# Designing a minibinder for a bacterial carbohydrate kinase

The target is a bacterial carbohydrate kinase.

Target sequence: MNLAEQEKPRAFGTGLIALDLVTSANLNLPILAWAGGTCGNVLSILAYLGWESYPIARMNGDPASERVKADMSRWGVKLDFASCEPTSHTPIIIQEIRRGRDGSPTHRFSWSCPRCGQWLPSFRPVTRHAVDVVGDEIKRAQVFFLDRVSRAALTLAARAADAGAIIMFEPAGKSDPKLFAEALQLAHIVKYADQRLSDADGAMTSGTATVLEVQTTGIQGLRYRHRLAEHPSDWVHLPAVSAPQLVDNCGSGDWCSAGLLSKIAPAGLSGLRSANIEHLTDALRYGQALAAWNCAFEGARGGMYAVERERFDDLIGKILDGCLGGPIPGLKVVAEETVSCPACPPAMHGRPERSHNSPLRRKMLSRRVA

Starting binder sequence: MKFDEVRLIDNGEPVLTVERVGGQFFIDVSIKTPAQRRAAIRLMRWLLKNADLSKNELDALDEALTRIEDQARQ

This is the structural model for those sequences.
Amino acid sequence: MNLAEQEKPRAFGTGLIALDLVTSANLNLPILAWAGGTCGNVLSILAYLGWESYPIARMNGDPASERVKADMSRWGVKLDFASCEPTSHTPIIIQEIRRGRDGSPTHRFSWSCPRCGQWLPSFRPVTRHAVDVVGDEIKRAQVFFLDRVSRAALTLAARAADAGAIIMFEPAGKSDPKLFAEALQLAHIVKYADQRLSDADGAMTSGTATVLEVQTTGIQGLRYRHRLAEHPSDWVHLPAVSAPQLVDNCGSGDWCSAGLLSKIAPAGLSGLRSANIEHLTDALRYGQALAAWNCAFEGARGGMYAVERERFDDLIGKILDGCLGGPIPGLKVVAEETVSCPACPPAMHGRPERSHNSPLRRKMLSRRVA
Amino acid sequence: MKFDEVRLIDNGEPVLTVERVGGQFFIDVSIKTPAQRRAAIRLMRWLLKNADLSKNELDALDEALTRIEDQARQ
């Protein structure tokens, strides 16, 4: 599609947008930082693919929020609603990469600052305040994406749907069963890993608005069912698209979701409902090709940094044709080499580790003096 | 269920460890096979449903689970 001949399609979304910090046991190696989270990745990849993407989030002035916003802004993500709450809740997840006895990597996930021991910020959904701030702008959406349910997210989704947007729900996180059921009733596209929902609890059984349900099955690919005709289809299996090489499969689902949306969703709900089976299958295969592409690079969005955009489209075409094999040159992971704890005050980052000693710990260490 | 440590072991090697140490919550992952991945996912889902976890620990465990599930989508 020639974007110069039409307005860019718009995606709004709310859910997990996080800062990932990756460390190693070797203190001489740098700490890597990436913007992440399913919602953050899908919206950023869509921006890379030519969409106007609008995260609705609680990224308000703290160092983690500023790092995530800087990364998203680099890709043209629209930050109009990224800081729409008075308090910030940008999740920070730490991974320490270690090596087991056999040399294979082990990943230790932690949610506490290694210098002060306090819990790092966790996810909090946006509130009614964000709904009020976004206001009528939600009506401009062709897509509303969510991966976490809340009353505010569902209010925004319902308003977007009333204005003709596709609601895409990718269930993640623990949720209130009533809110989860409401999400399934609103969603037009539901995508999840096959163990997350049973067929009896799936979107075509539970939701009346659902047009497409996608279940990912790992290296076997995915299966989907649709309601493009009067009745839901049977499950259709779509084998995986082979990755040209496997470096890091982080973010594969998010590339699949963004790729699917980029092809099926630019005209909103009316476009989705008028699609034929071939268009739907091609959109899903395109999503799989994008997932396969990103596997060749480090990080959940490494494939966005690796090549020029013109070359990207050509290489995806080759992946779809089965004509791309072997290493892809030019991989660069764009991350800062050194990161201070974004949750600690700056003065604490310059102090020795022992500055975090508690009175209880000192009391325990002096027991022998008695 | 209350716990300080839960491990999934395969052939004498840890695949998944969920633990509390010094007031901190950690999840160690060393998945090498699809069968190990499926078993780890089942255990993490069981813990989400049945374990005595704080709100922060629930959010952390669910986030780790989501990442493991995303990797299975290849």

All structures here are modelled, and every verdict on binding is a prediction drawn from them, not a measurement.

## Round 1: F26Y and A60V

With F26Y and A60V together, computed binding goes down. On the binder's third strand, tyrosine touches target R108 and S110 just as phenylalanine does. On its second helix, valine keeps alanine's contacts with target W111 and W119 and adds F109 and S110, but binder F25 and I27 lose hold of W111. Crowding by valine is plausible, though the pair cannot be separated. The starting sequence remains the working design.

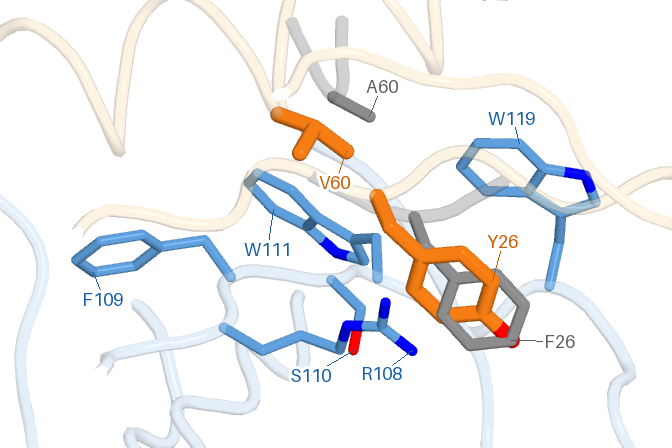
F26Y and A60V, with old side chains in gray, new ones in orange, and target R108, F109, S110, W111 and W119 in blue. Dashes in these pictures mark polar contacts in a single prediction; a bond that most other predictions lack is treated as absent in the text.

## Round 2: Q24L

Q24L ranks lower and is dropped. Glutamine on the binder's third strand rests against target S112, whereas leucine meets target L360 instead. A polar side chain may be the better neighbour for the serine.

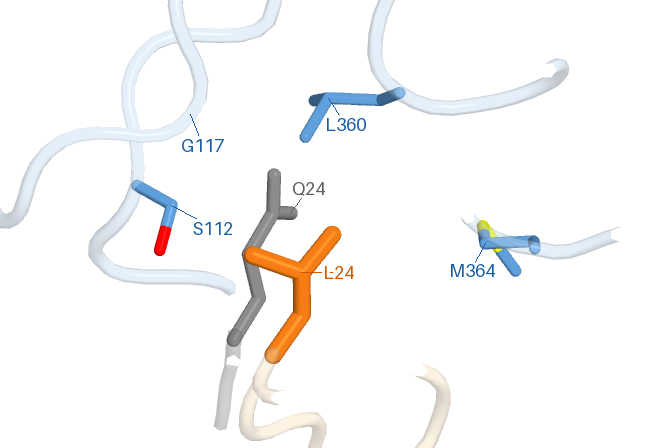
Q24L beside target S112, G117, L360 and M364.

## Round 3: R67W

Predicted affinity increases with R67W, which enters the working design. Arginine on the second helix forms a salt bridge with target D20 and touches F109. Tryptophan gives up the bridge but lies against target H107, F109 and C250, while binder E63 gains a hydrogen bond to target W111. Burying a broad aromatic ring here seems to outweigh the lost charge pair.

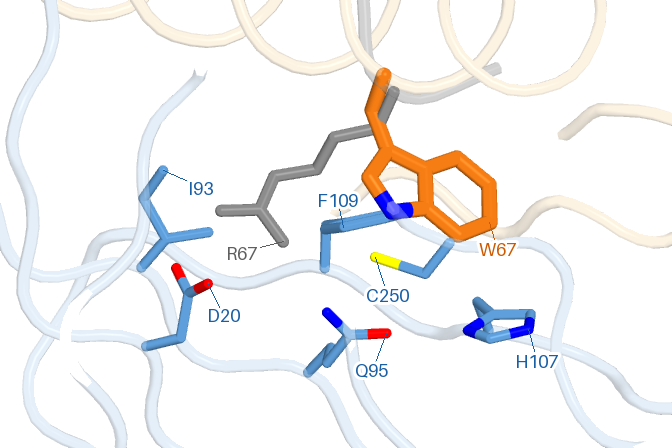
R67W among target D20, H107, F109 and C250.

## Round 4: A60T

A60T lowers computed binding, so alanine stays. Threonine reaches target F109 and S110 and keeps W111, but loses W119. Binder F25 also parts from target W119, and binder I27 from target W111. As with valine, a branched side chain appears to disturb the packing around these tryptophans.

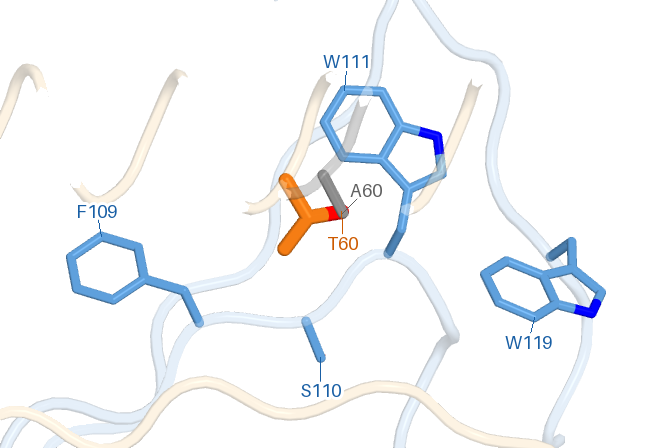
A60T with target F109, S110, W111 and W119.

## Round 5: R45G

R45G leaves predicted affinity essentially unchanged and is not adopted. Arginine on the first helix touches target Q195 and hydrogen-bonds to its backbone, but also sits near the positive target R196. Glycine makes no lasting contact. Losing an attraction and a repulsion together may roughly cancel out.

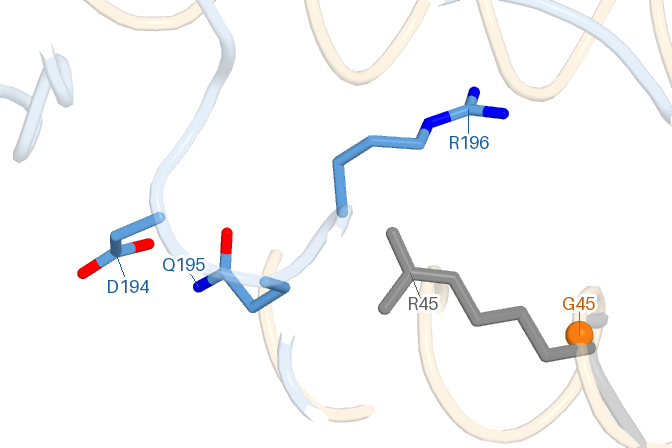
R45G opposite target D194, Q195 and R196.

## Round 6: F26Y and E57Y

The combination of F26Y and E57Y ranks lower and is set aside. Binder position 26 still touches target R108 and S110, and position 57, on the second helix, still touches target W119. The contacts do not explain the decline.

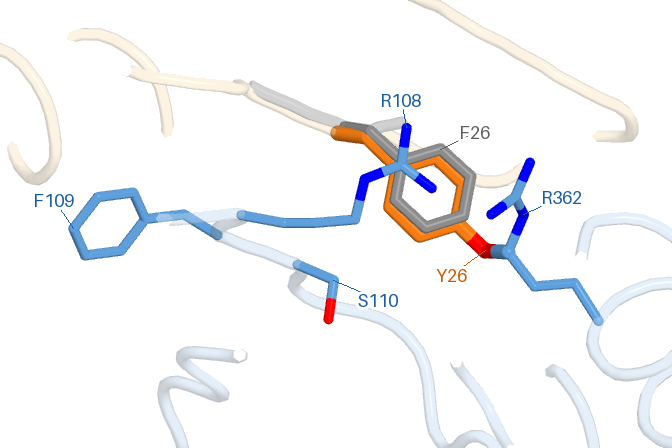
F26Y near target R108, F109, S110 and R362.

## Round 7: E57T

Computed binding goes down with E57T, and glutamate is retained. Glutamate lies against target W119, which the shorter threonine only grazes. Reach may matter, as may threonine's poorer fit to a helix. A new salt bridge between binder D62 and target R196 does not make up the difference.

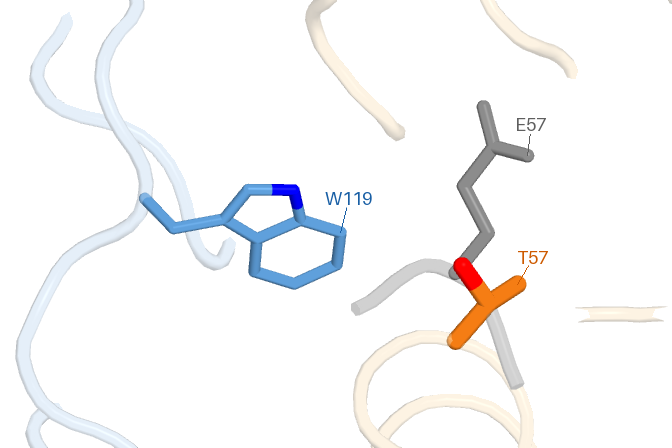
E57T next to target W119.

## Round 8: D59Q and R73G

Together, D59Q and R73G rank higher, and both join the working design. On the second helix, aspartate only brushes target S122, while the longer glutamine hydrogen-bonds to the backbone of target F123. In the binder's tail, glycine gives up arginine's salt bridge to target E170 and its contacts with P171, T216 and G253, and just skims N249.

The new hydrogen bond may help, or the arginine may cost more to bury and hold still than its contacts repay. Neither substitution is tested alone.

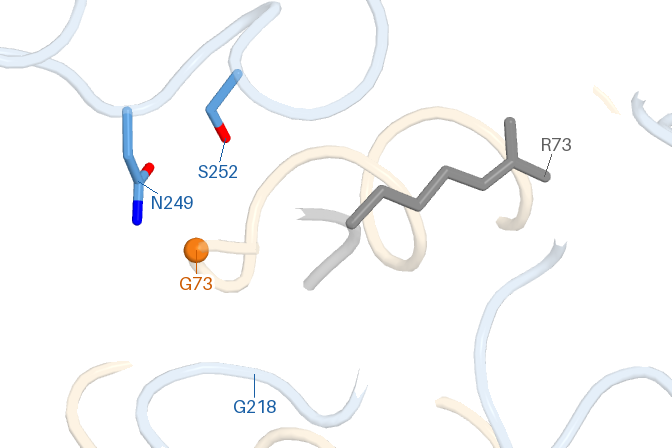
R73G, with the old binder laid onto the new pose, near target G218, N249 and S252.

## Round 9: F25V and Q74D

Predicted affinity decreases with F25V and Q74D, so neither is kept. Valine on the third strand still meets target W111 and W119, though it offers less surface than a phenyl ring. At the binder's end, glutamine's faint contacts with target G218, I219 and N249 dwindle to aspartate's faint contact with I219. The missing ring is a reasonable suspect, but an unproven one.

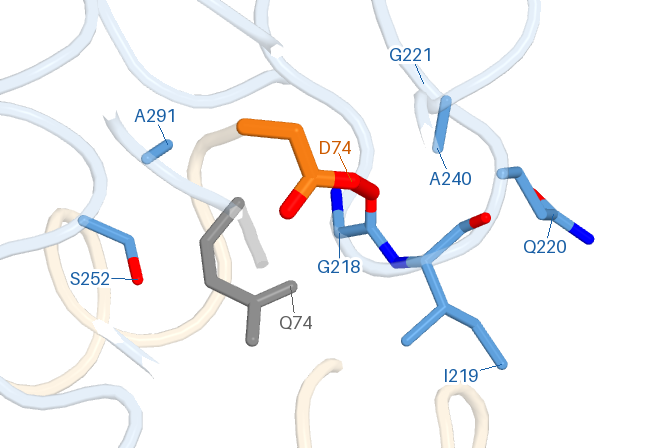
Q74D with nearby target residues, including G218, I219, Q220 and S252.

## Round 10: E19L and F25E

Pairing E19L with F25E sends computed binding down, and the working design stands. Leucine on the second strand loses glutamate's salt bridge to target R108 and hardly reaches W111. Glutamate at binder position 25 still touches target W111, but hydrogen-bonds to W119 in place of the ring's packing, and the binder settles differently. Both the broken bridge and a charge among aromatic rings could contribute.

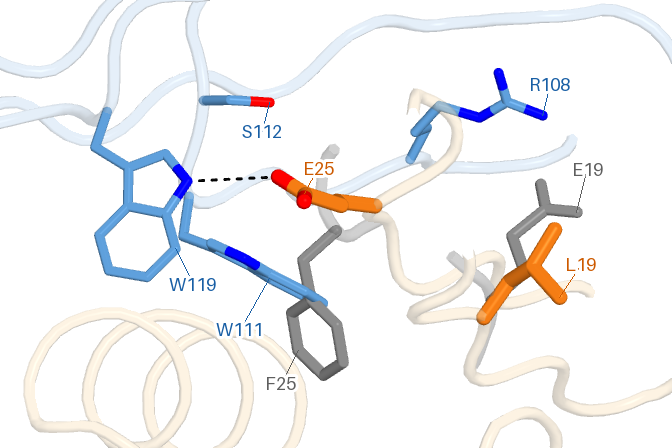
F25E and E19L with target R108, W111, S112 and W119.

## Round 11: E57R and E69Q

The design carrying E57R and E69Q ranks far lower and is discarded. Arginine preserves the contact with target W119 but reverses the charge at position 57. Further along the second helix, glutamine still touches target A193, while the salt bridge to target R196 becomes a hydrogen bond. Losing that charge pair may be costly, although the reversal could matter too.

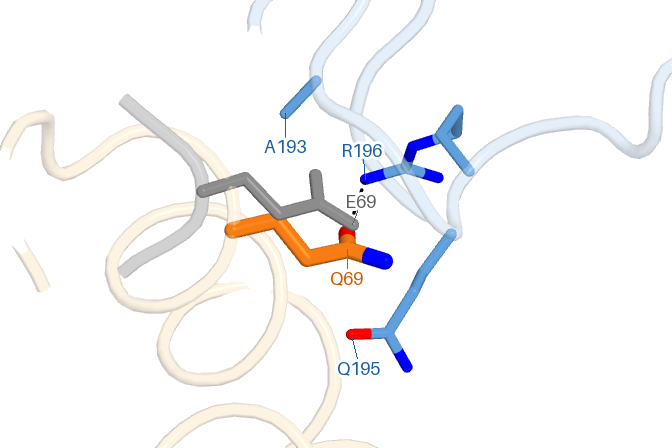
E69Q facing target A193, Q195 and R196.

## Round 12: N56R

Computed binding holds about level with N56R, so asparagine stays. Both side chains touch target W119 from the second helix, and arginine adds contact with target S122 and a hydrogen bond to the L120 backbone. The cost of ordering a long, flexible side chain may offset these gains.

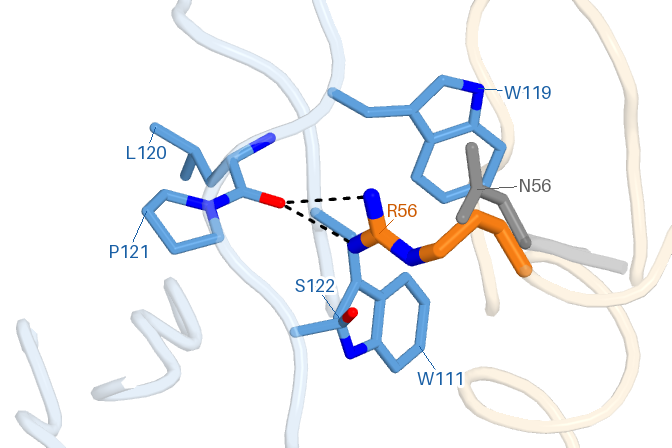
N56R alongside target W119, L120, P121 and S122.

## Round 13: Q24T and K32I

Predicted affinity decreases sharply with Q24T and K32I, and both are dropped. Threonine keeps glutamine's contact with target S112 but loses G117. In the loop after the third strand, isoleucine touches target S104 in place of lysine's salt bridge to D102. The binder also moves, and its F25 leaves target W111. Either substitution could drive the loss, which a new bridge from binder E13 to target R101 does not offset.

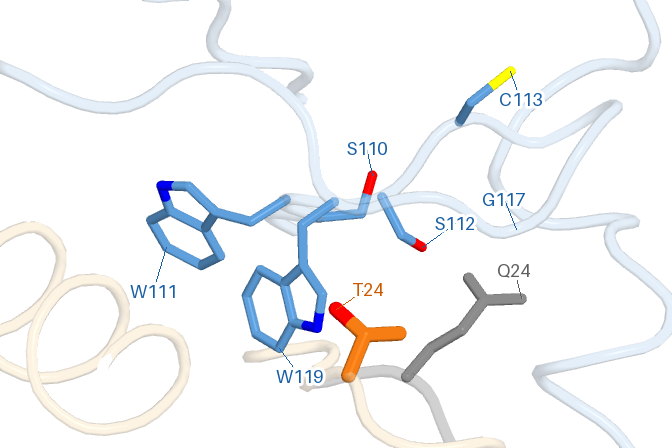
Q24T near target W111, S112, G117 and W119.

## Round 14: K32N and W67Q

K32N with W67Q ranks far lower, leaving the working design as it is. Asparagine loses the salt bridge to target D102 and only brushes S104. Glutamine keeps target F109 but gives up tryptophan's contacts with H107 and C250. Round 3 suggests that the ring matters, but its share of this decline is unknown.

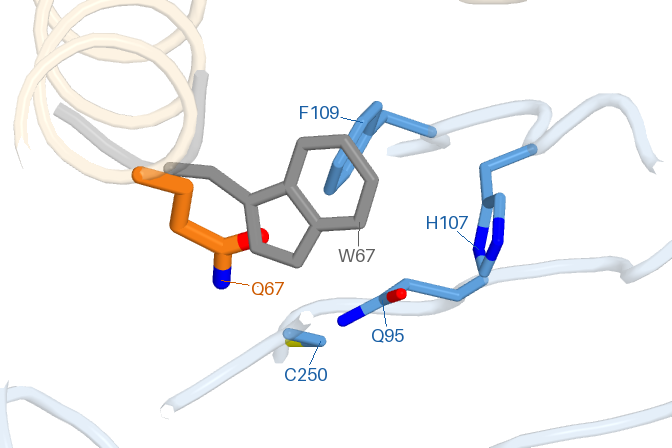
W67Q among target Q95, H107, F109 and C250.

## Round 15: E57D and E69Q

With E57D and E69Q, computed binding goes down steeply, and neither is carried forward. Aspartate keeps the negative charge but scarcely reaches target W119. Glutamine again trades the salt bridge to target R196 for a hydrogen bond. The repeated large loss casts suspicion on E69Q, yet position 57 changes both times and is sensitive on its own.

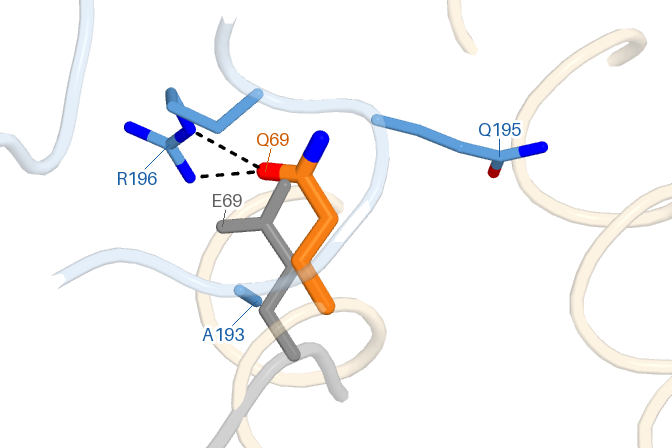
E69Q with target A193, Q195 and R196.

## Round 16: A60V and Q71E

A60V and Q71E bring a large decrease in predicted affinity and are not kept. Valine still touches target W111 and W119, but the binder repositions and its F25 loses W111. Late in the second helix, glutamine touches target N249 and hydrogen-bonds to the C250 backbone; glutamate instead touches C250 and forms hydrogen bonds with N249 and G251. Crowding at position 60 would fit earlier rounds, though the added charge may also contribute.

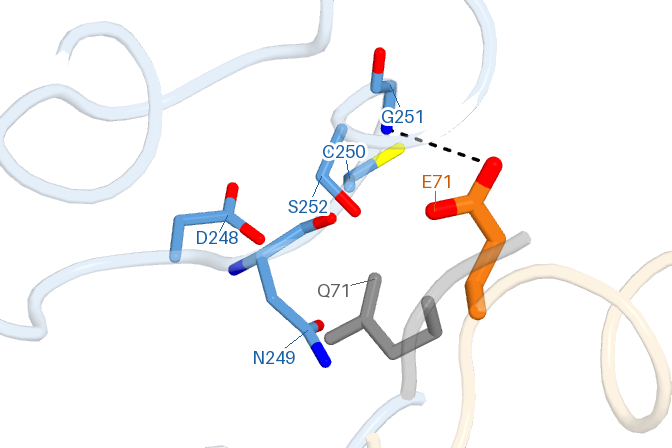
Q71E beside target D248, N249, C250, G251 and S252.

## The final design

The best design is the one from round 8, carrying R67W, D59Q and R73G. It ranks far higher than the start, and its interface is predicted with confidence.

Final binder sequence: MKFDEVRLIDNGEPVLTVERVGGQFFIDVSIKTPAQRRAAIRLMRWLLKNADLSKNELQALDEALTWIEDQAGQ

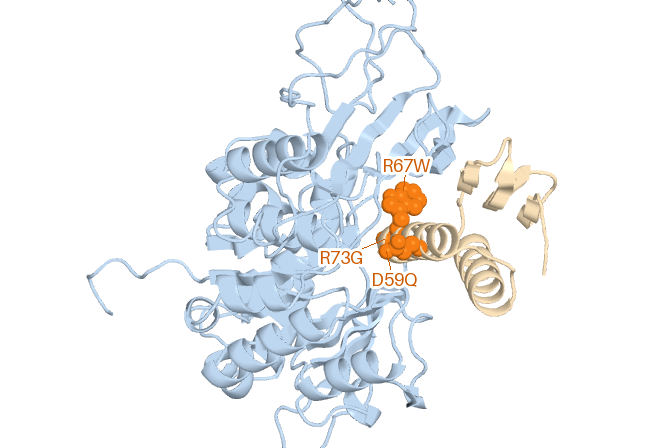
The whole final complex, with the target in pale blue, the binder in pale orange, and side chains that differ from the start as orange spheres.

## What this target wants from a binder

The predictions favor a binder strand that pairs with the target's own, joining the backbones of binder I27 and V29 to target F109 and H107. Around it, they favor aromatic packing: binder W67 against target H107, F109 and C250, and binder F25 against target W111 and W119. A small alanine at binder position 60 seems to leave room for that packing. Glutamine at 24 and glutamate at 57 each outrank the replacement tested alone.

The higher-ranking designs also keep complementary charges, with binder E19 paired to target R108, binder K32 to target D102, and binder E69 to target R196. The evidence for these comes only from paired substitutions, as does the preference for glutamine at 59 with glycine at 73.

The predictions argue against branched side chains at binder position 60, shorter ones at 57, leucine at 24, and removal of those charge pairs or aromatic rings. Extra contacts alone, as with arginine at 56, need not raise predicted affinity.